Biochemist: What surface does this nanobody cover on its target, a diguanylate cyclase from Thalassovita?

Structural biologist: A mostly helical face near the start of the chain, with adjoining loops, where charged side chains surround nonpolar patches. Every structure and binding outcome here is a prediction from modeled complexes, not a measurement.

Biochemist: These are the sequences, each numbered sequentially rather than by an antibody scheme.

Target: MNTQDMRAELNDALGRHAAWKIRLREAAISKETDLPVDMIKRDDCCKFGKWLQALPAETRNSTEAQTVQDLHAKFHSVAGNVAEQIAAGQIDGALAALDGQVYKTSSDSLARAVTHWRTSLHR

Starting nanobody: QVQLVESGGGLVQAGGSLRLSCAASGRLSSSQVVGWFRQAPGKERDIVAAIIAGHGTTYYADSVKGRFTISRDNAKNTVYLQMNSLKPEDTAVYYCNADEIFVARGGDSESWGQGTQVTVSS

The predicted pose of the binder on its target:
């Protein structure tokens, strides 16, 4: 995969990442208790996670890629805990978690790492 | 697989308004997120706004908050982006996309289409 294709995927991933909060908030508002919590907690069921898994090992082993993979897994753990609260009917707790510092820090850290990785790619 | 077609772009003076449409070829799932993205010349594609097809929960990038409004018309399977107080830096090709977010499905035929050009003159 060339660096232009990688930059495009990383950019698309940033856009999809921005949508996670509104999707979880909608699930809470609609009391969507049949969420796939176990899959949300995994970092390899979403489009970006599957893309990461499909990369050559040389690419995945770079410092920038490893940072993104670690923060992506941490974000999925945080998002999965929100989804777990929704599935348990703990809607007020889930909404509070979405607006809380743990969620904000994990989300912002991942977005910064993806942006840094994209920027580090050269022609 | 639902196809999305963007329309409503054009040339407009700074401070003017445009309304973009994202027409779906079929019914959008209530859990799908429809996002508007834009790509300016020499830049990468960035998210602008998004709306859940079901309850209408919305997201806006900081650069467009207060100026752009995303909305939907379920009867027409169409999502709109109302762009007010346009600035030259809003000049871009605008694309829409629908995505489930949580779990990627096999056979993903996600299409960005050709987009619709918005040009804001000073």
């Amino acid at each position: 995969m060339n660096t232009q294709d990688m930059r495009a995927e990383l950019n698309d991933a940033l856009g999809r990442h921005a949508a996670w909060k509104i999707r979880l908030r909608e699930a809470a508002i609609s009391k969507e208790t049949d969420l796939p919590v176990d899959m949300i907690k995994r970092d390899d069921c979403c489009k970006f996670g599957k893309w990461l898994q499909a990369l050559p090992a040389e690419t995945r082993n770079s410092t920038e890629a490893q940072t993104v993979q670690d923060l992506h897994a941490k974000f999925h753990s945080v998002a999965g805990n929100v989804a777990e609260q929704i599935a348990a009917g703990q809607i007020d707790g889930a909404l509070a978690a979405l607006d809380g510092q743990v969620y904000k820090t994990s989300s912002d850290s991942l977005a910064r790492a993806v942006t840094h990785w994209r920027t580090s790619l050269h022609r | 697989q639902v196809q999305l077609v963007e329309s409503g772009g054009g040339l407009v003076q700074a401070g003017g308004s445009l309304r973009l449409s994202c027409a779906a070829s079929g019914r959008l799932s209530s859990s799908q997120v429809v996002g508007w993205f834009r790509q300016a010349p020499g830049k990468e594609r960035d998210i602008v706004a998004a709306i859940i097809a079901g309850h209408g929960t919305t997201y806006y990038a900081d650069s467009v908050k207060g100026r752009f409004t995303i909305s939907r018309d379920n009867a027409k399977n169409t999502v709109y982006l109302q762009m007010n107080s346009l600035k030259p830096e809003d000049t871009a090709v605008y694309y829409c996309n629908a995505d489930e977010i949580f779990v990627a499905r096999g056979g993903d035929s996600e299409s960005w289409g050709q987009g619709t050009q918005v040009t804001v003159s000073s």

How do they meet?

Structural biologist: The binder's framework lies against target Arg7, Asn11 and Asp12, CDR1 touches Arg23, and CDR2 covers Ile22 and Glu26. CDR3 stretches from target Trp20 to Lys50. Each variant edits the incumbent, the best binder so far.

Biochemist: What happens with Ser31→Glu in CDR1 and Glu110→Trp in CDR3?

Structural biologist: That variant is predicted to bind far worse. Ser31 makes a backbone hydrogen bond to target Arg23, and Glu110 a salt bridge with target Lys47. Tryptophan cannot keep that charge pairing, but the variant has no reliable placement on the target, and either edit could be responsible.

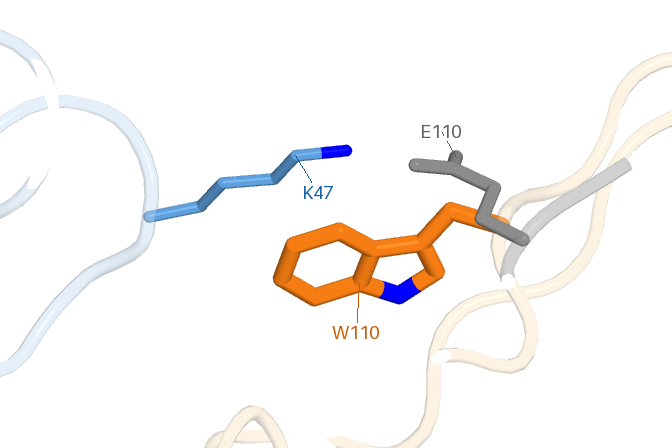
Glu110→Trp near target Lys47, with the variant laid onto the earlier pose; in close-ups the old side chain is gray, the new one orange and target residues blue. Only one of the repeated predictions is pictured each time, with dashes for its possible hydrogen bonds; a bond that most other predictions lack is treated as absent in the text.

Biochemist: And Thr57→Ile, in CDR2?

Structural biologist: Far worse binding is predicted. Thr57 rests against target Ile22 and hydrogen-bonds to Glu26. Isoleucine has no hydroxyl, so I infer that the carboxylate misses a polar partner, though the modeled complex is too uncertain to show it.

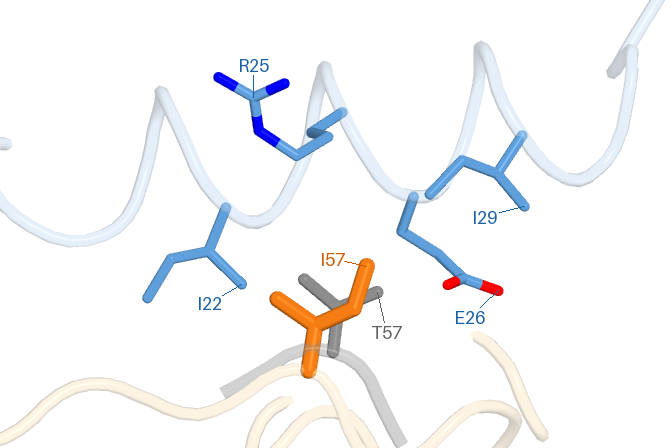
Thr57→Ile with target Ile22, Arg25, Glu26 and Ile29.

Biochemist: How about Gly54→Lys in CDR2 with Phe102→Met in CDR3?

Structural biologist: The pair is predicted to bind far worse. Gly54 only grazes target Glu26, whereas Phe102 nestles among target Trp20, Arg23, Leu24, Leu35 and Ile40. Flexible methionine may fill that hydrophobic site less well than a ring, but no dependable pose emerges, and the lysine could matter too.

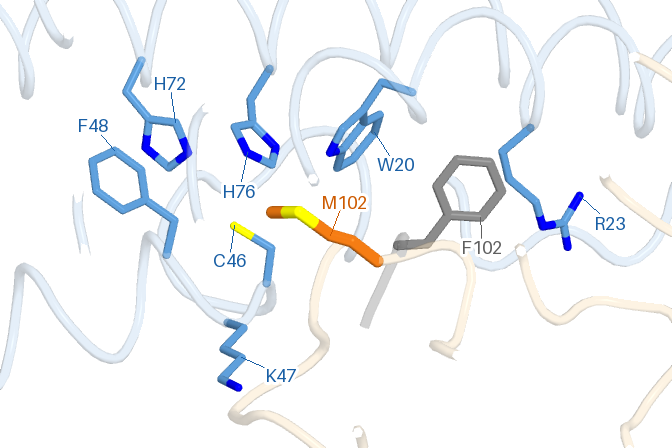
Phe102→Met, with the variant laid onto the earlier pose, among target residues including Trp20, Arg23 and Cys46.

Biochemist: Ile52→Val in CDR2, together with Phe102→Tyr?

Structural biologist: Modest as both edits look, the variant is predicted to bind far worse. Ile52 lies across target Ile22, Arg23 and Glu26, and valine offers less surface. Tyrosine would bring a hydroxyl into Phe102's largely nonpolar surroundings. With the pose uncertain, I cannot separate these possibilities.

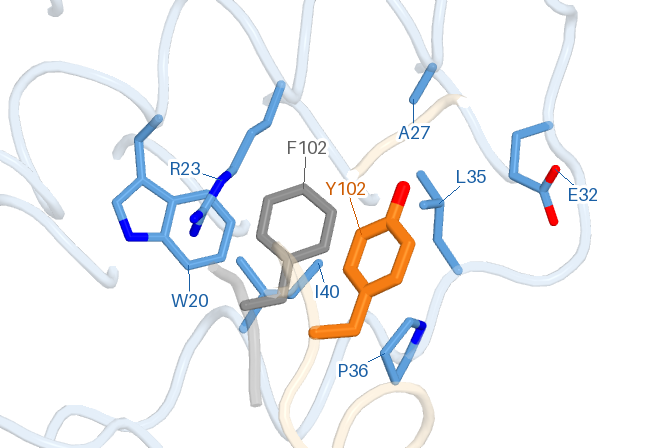
Phe102→Tyr with target residues including Trp20, Arg23, Leu35 and Ile40.

Biochemist: What about Phe102→Leu alone?

Structural biologist: It is predicted to bind far worse, and here one edit accounts for it. Leucine is hydrophobic too, yet the complex loses its well-defined arrangement. The site between target Trp20 and Ile40 apparently favors the ring's size and flat shape.

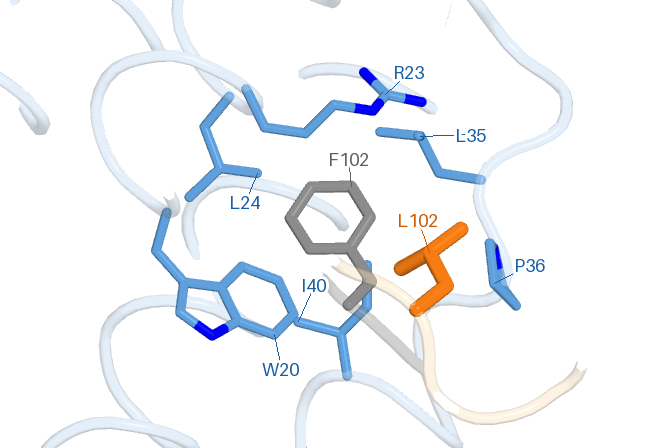
Phe102→Leu with target Trp20, Arg23, Leu24, Leu35, Pro36 and Ile40.

Biochemist: Suppose Phe102→Met comes with its neighbor, Val103→Met.

Structural biologist: The prediction is far worse binding. Phe102's ring is gone, and compact Val103, which leans on target Met39, becomes longer and more flexible. No trustworthy contacts can be assigned. Losing the ring could suffice, so this says little about position 103.

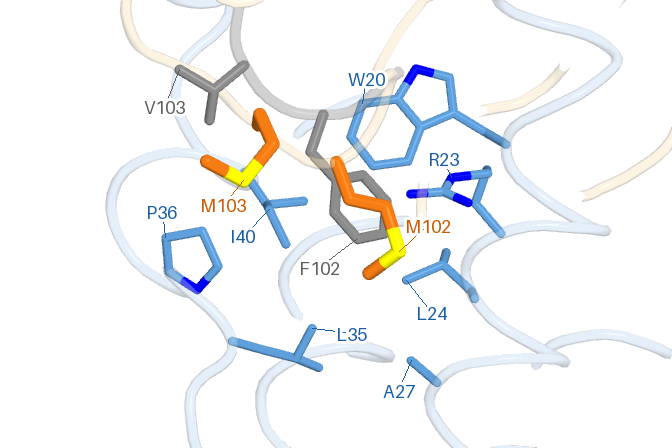
Phe102→Met and Val103→Met with target residues including Trp20, Leu24, Leu35 and Ile40.

Biochemist: How does Tyr59→Asp in CDR2 fare?

Structural biologist: That binder is predicted to bind far worse. Tyr59 covers target Ala18 and Ile22, both nonpolar. Aspartate would put a charge there, which is probably costly to shield from water, although the variant has no convincing pose to inspect.

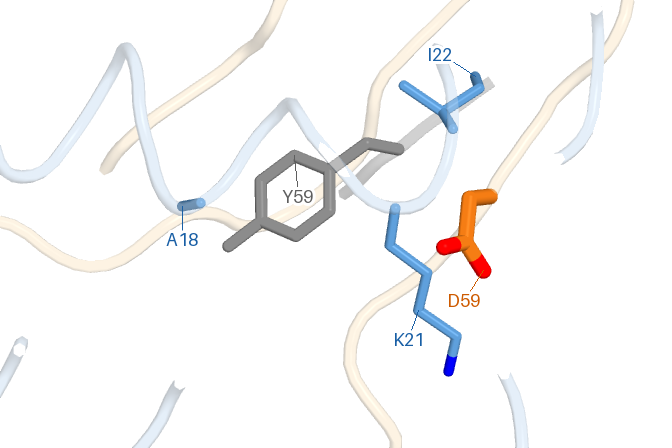
Tyr59→Asp with target Ala18, Lys21 and Ile22.

Biochemist: And Val33→Phe in CDR1 plus Ile101→Glu in CDR3?

Structural biologist: Predicted binding is far worse. Val33 touches target Arg23, and Ile101 fits against Ala19, Trp20 and Arg23. A ring may crowd the first position, or a carboxylate may be unwelcome at the second. The placement is too doubtful to decide.

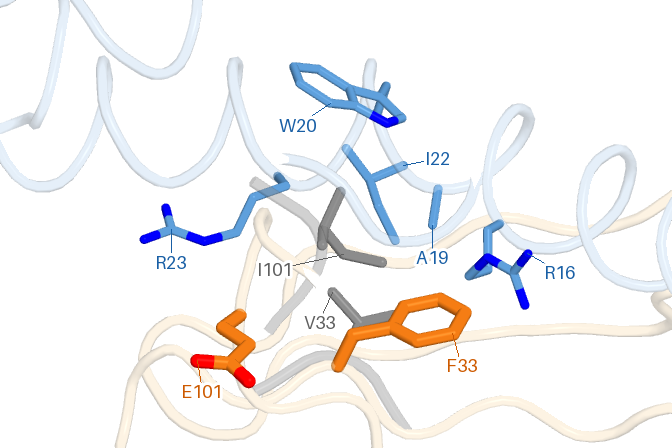
Ile101→Glu and Val33→Phe, with the variant laid onto the earlier pose, near target Arg16, Ala19, Trp20, Ile22 and Arg23.

Biochemist: What if Ile52→Lys accompanies Phe102→Tyr?

Structural biologist: This combination is predicted to bind far worse, with no settled pose. Where Ile52 sits, lysine might pair with target Glu26, but would also approach Arg23. Tyrosine again alters the ring beside target Trp20, so lysine cannot be judged separately.

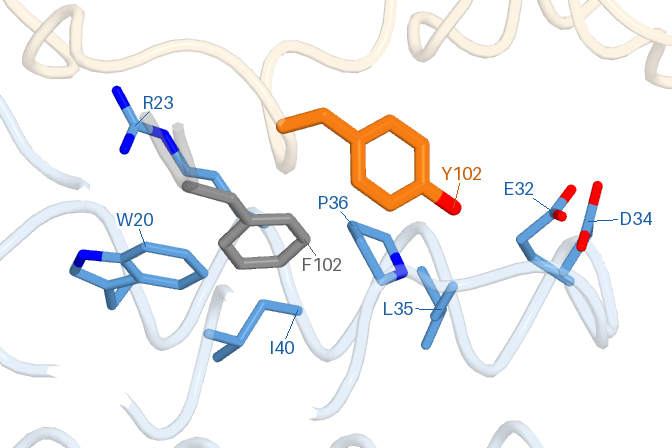
Phe102→Tyr with target residues including Trp20, Arg23, Leu35 and Pro36.

Biochemist: Ile52→Leu with Ile101→Ser?

Structural biologist: Together they are predicted to bind far worse. Leucine changes the branching against target Ile22, and serine removes most of the hydrocarbon against target Ala19 and Trp20. Either could loosen the fit, but the new contacts remain undetermined.

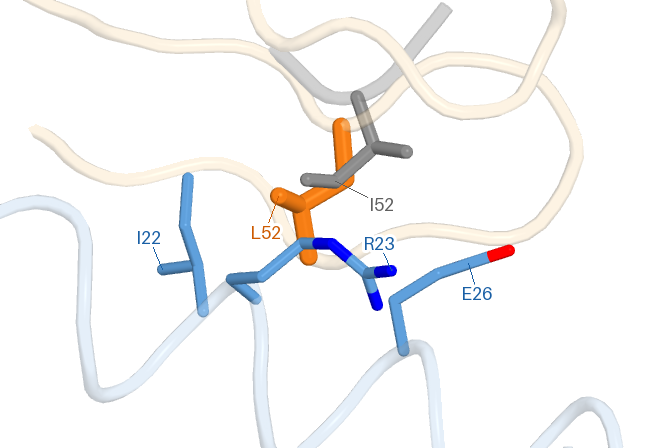
Ile52→Leu, with the variant laid onto the earlier pose, near target Ile22, Arg23 and Glu26.

Biochemist: What does Asp99→Glu do in CDR3?

Structural biologist: It is predicted to bind far better, and becomes the incumbent. Asp99 scarcely reaches target Arg16, whereas Glu99, one methylene longer, lies against it and forms a salt bridge. The extra reach seems to suit that arginine. The gain comes despite binder Phe37 leaving target Gly15, Glu44 leaving target Arg118, and Ala104 losing its backbone hydrogen bond to target Lys50.

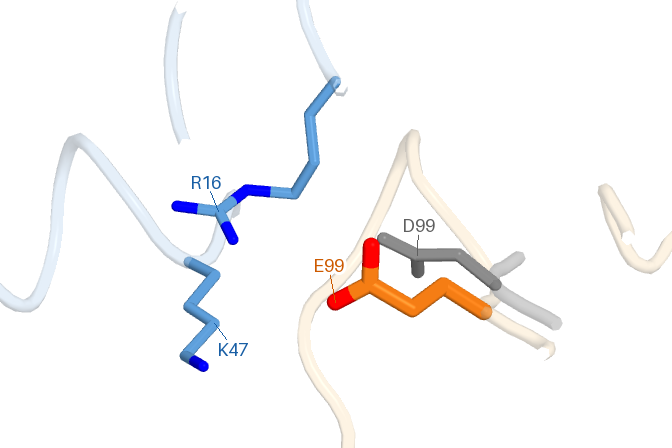
Asp99→Glu with target Arg16 and Lys47.

Biochemist: With Glu99 in place, what about Glu100→Leu and Ile101→Leu?

Structural biologist: The variant is predicted to bind far worse, and cannot be placed reliably. Glu100 has no persistent target contact, though it might support the loop. Leucine at 101 would reshape the contact with target Ala19, Trp20 and Arg23. Neither edit can be singled out.

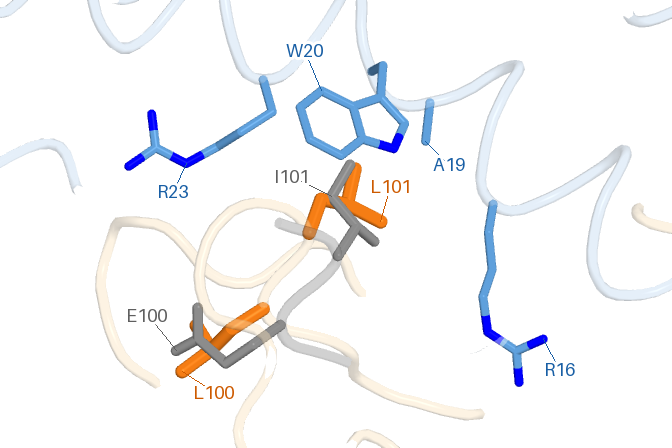
Ile101→Leu and Glu100→Leu with target Arg16, Ala19, Trp20 and Arg23.

Biochemist: And Ile52→Thr combined with Thr57→Ile?

Structural biologist: Far better binding is predicted, so both join Glu99 in the incumbent. Thr52 gives up contact with target Arg23, stays against Ile22 and hydrogen-bonds to Glu26. Ile57 loses its predecessor's bond to Glu26 but extends to target Arg25 and Ile29. Binder His55 also gains contact with Ile29 and a hydrogen bond to target Ser30.

Biochemist: Why does Ile57 behave differently now?

Structural biologist: My inference is that Thr52 takes over supplying the hydroxyl to target Glu26, freeing position 57 for hydrophobic contact. But Thr52 never appears as a lone edit, and Glu99 is now present too.

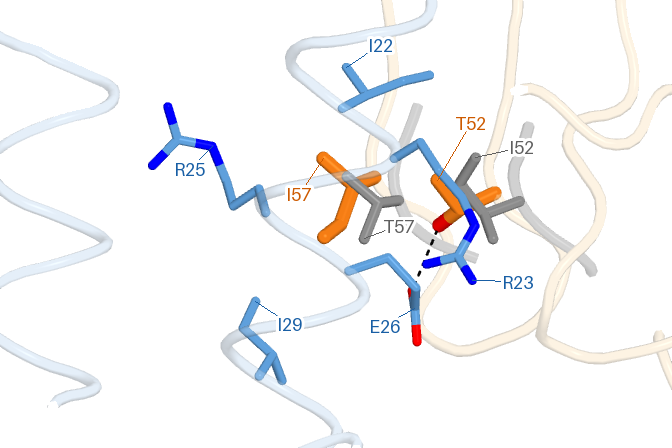
Thr57→Ile and Ile52→Thr with target Ile22, Arg23, Arg25, Glu26 and Ile29.

Biochemist: How do Ser31→Gly and Phe102→Ser compare with that incumbent?

Structural biologist: They are predicted to bind worse. Gly31 keeps the backbone hydrogen bond to target Arg23, but Ser102 makes no lasting contact, making the missing ring the likelier cause. Binder Ala104 also loses its backbone bond to target Cys45 and its contact with Lys47, and His55 its bond to target Ser30.

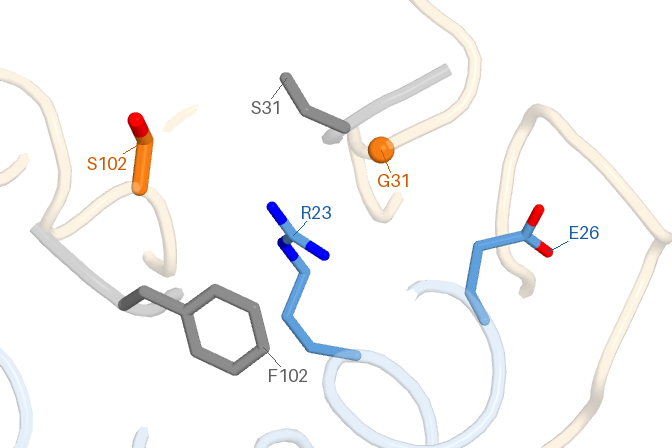
Phe102→Ser and Ser31→Gly, with the old binder laid onto the new pose, near target Arg23 and Glu26.

Biochemist: Thr52→Asp along with Glu99→Asp?

Structural biologist: That pairing is predicted to bind far worse. Asp52 replaces the hydrogen bond to target Glu26 with a nearby negative charge, a plausible source of repulsion. Binder Val33 shifts from target Arg23 to Ala19. Asp99 forms a salt bridge with target Arg16, which the incumbent's Glu99 now simply rests against, so that bridge alone does not explain the preference at 99. Either edit may contribute.

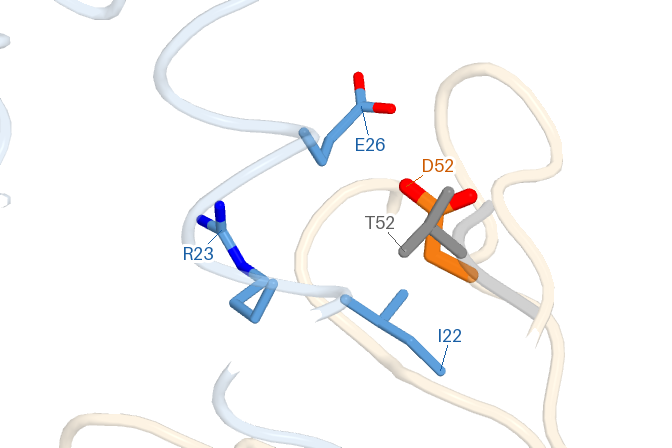
Thr52→Asp with target Ile22, Arg23 and Glu26.

Biochemist: What of Tyr59→Val, with Ala104→Glu in CDR3?

Structural biologist: It is predicted to bind about as well, and the incumbent stays. Val59 keeps contact with target Ile22 but loses Ala18. Like alanine, Glu104 bonds backbone to backbone with target Cys45 and touches Cys46, Lys47 and Lys50. It adds a backbone hydrogen bond to Lys50, but no salt bridge. Both edits may be tolerated, or their effects may cancel.

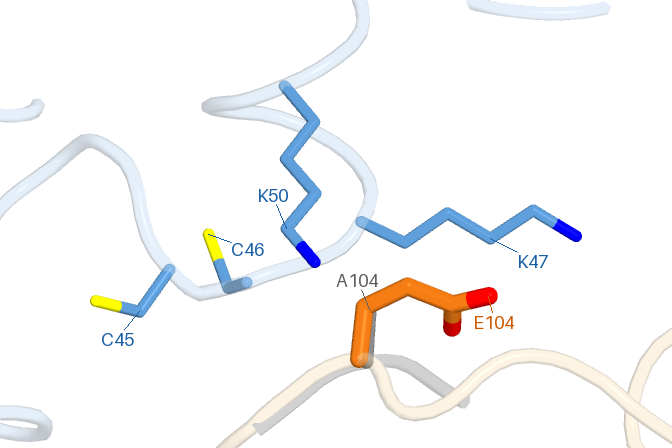
Ala104→Glu with target Cys45, Cys46, Lys47 and Lys50.

Biochemist: And Thr52→His with Tyr59→Phe?

Structural biologist: This variant is predicted to bind far worse, in a different pose. Position 52 leaves target Ile22 and Glu26 for Met39 and Cys45, hydrogen-bonding to the latter's backbone. Position 59 leaves target Ala18 and Ile22 for Asp34, Leu35 and Pro36. Histidine may not fit threonine's place, though the edits are not separated.

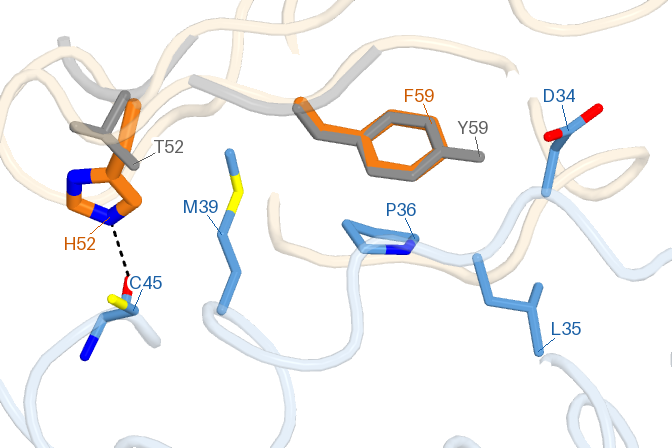
Tyr59→Phe and Thr52→His, with the old binder laid onto the new pose, near target Asp34, Leu35, Pro36, Met39 and Cys45.

Biochemist: Which design comes out best overall?

Structural biologist: The one carrying Ile52→Thr, Thr57→Ile and Asp99→Glu. It is predicted to bind far better than the starting nanobody, with a confidently modeled interface.

Its sequence: QVQLVESGGGLVQAGGSLRLSCAASGRLSSSQVVGWFRQAPGKERDIVAAITAGHGITYYADSVKGRFTISRDNAKNTVYLQMNSLKPEDTAVYYCNAEEIFVARGGDSESWGQGTQVTVSS

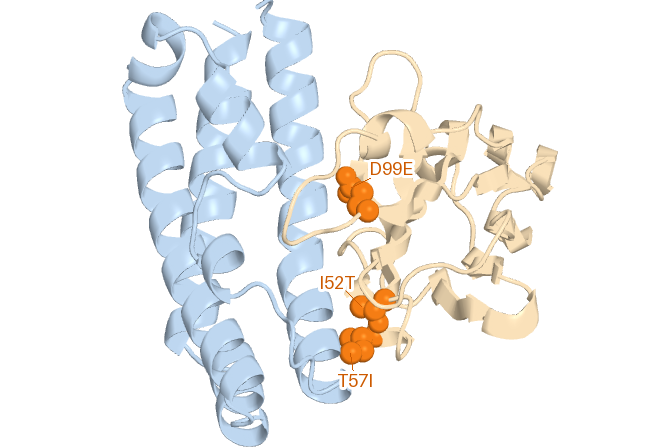
The whole final complex, with the target pale blue, the binder pale orange and side chains that differ from the start as orange spheres.

Biochemist: So what does this target want from a binder?

Structural biologist: The predictions favor phenylalanine at binder position 102, in the hydrophobic site around target Trp20, and glutamate at 99, long enough to lie against target Arg16. In CDR2 they favor a small hydroxyl-bearing residue at 52 for target Glu26, paired with a hydrophobic one at 57 reaching target Ile22 and Ile29. Position 59 appears to need nonpolar surface, though perhaps not a ring. Ile101 seems worth keeping, although it only changes alongside other edits.

Around these, the modeled interface uses binder Glu44 and Arg45 for salt bridges with target Arg7 and Asp12, His55 for hydrogen bonds to target Glu26 and Ser30, and the backbone at 31 and 104 for target Arg23 and Cys45. The predictions argue against losing the ring at 102, placing aspartate at 59 or probably at 52, and leaving target Glu26 without a hydroxyl partner at either 52 or 57.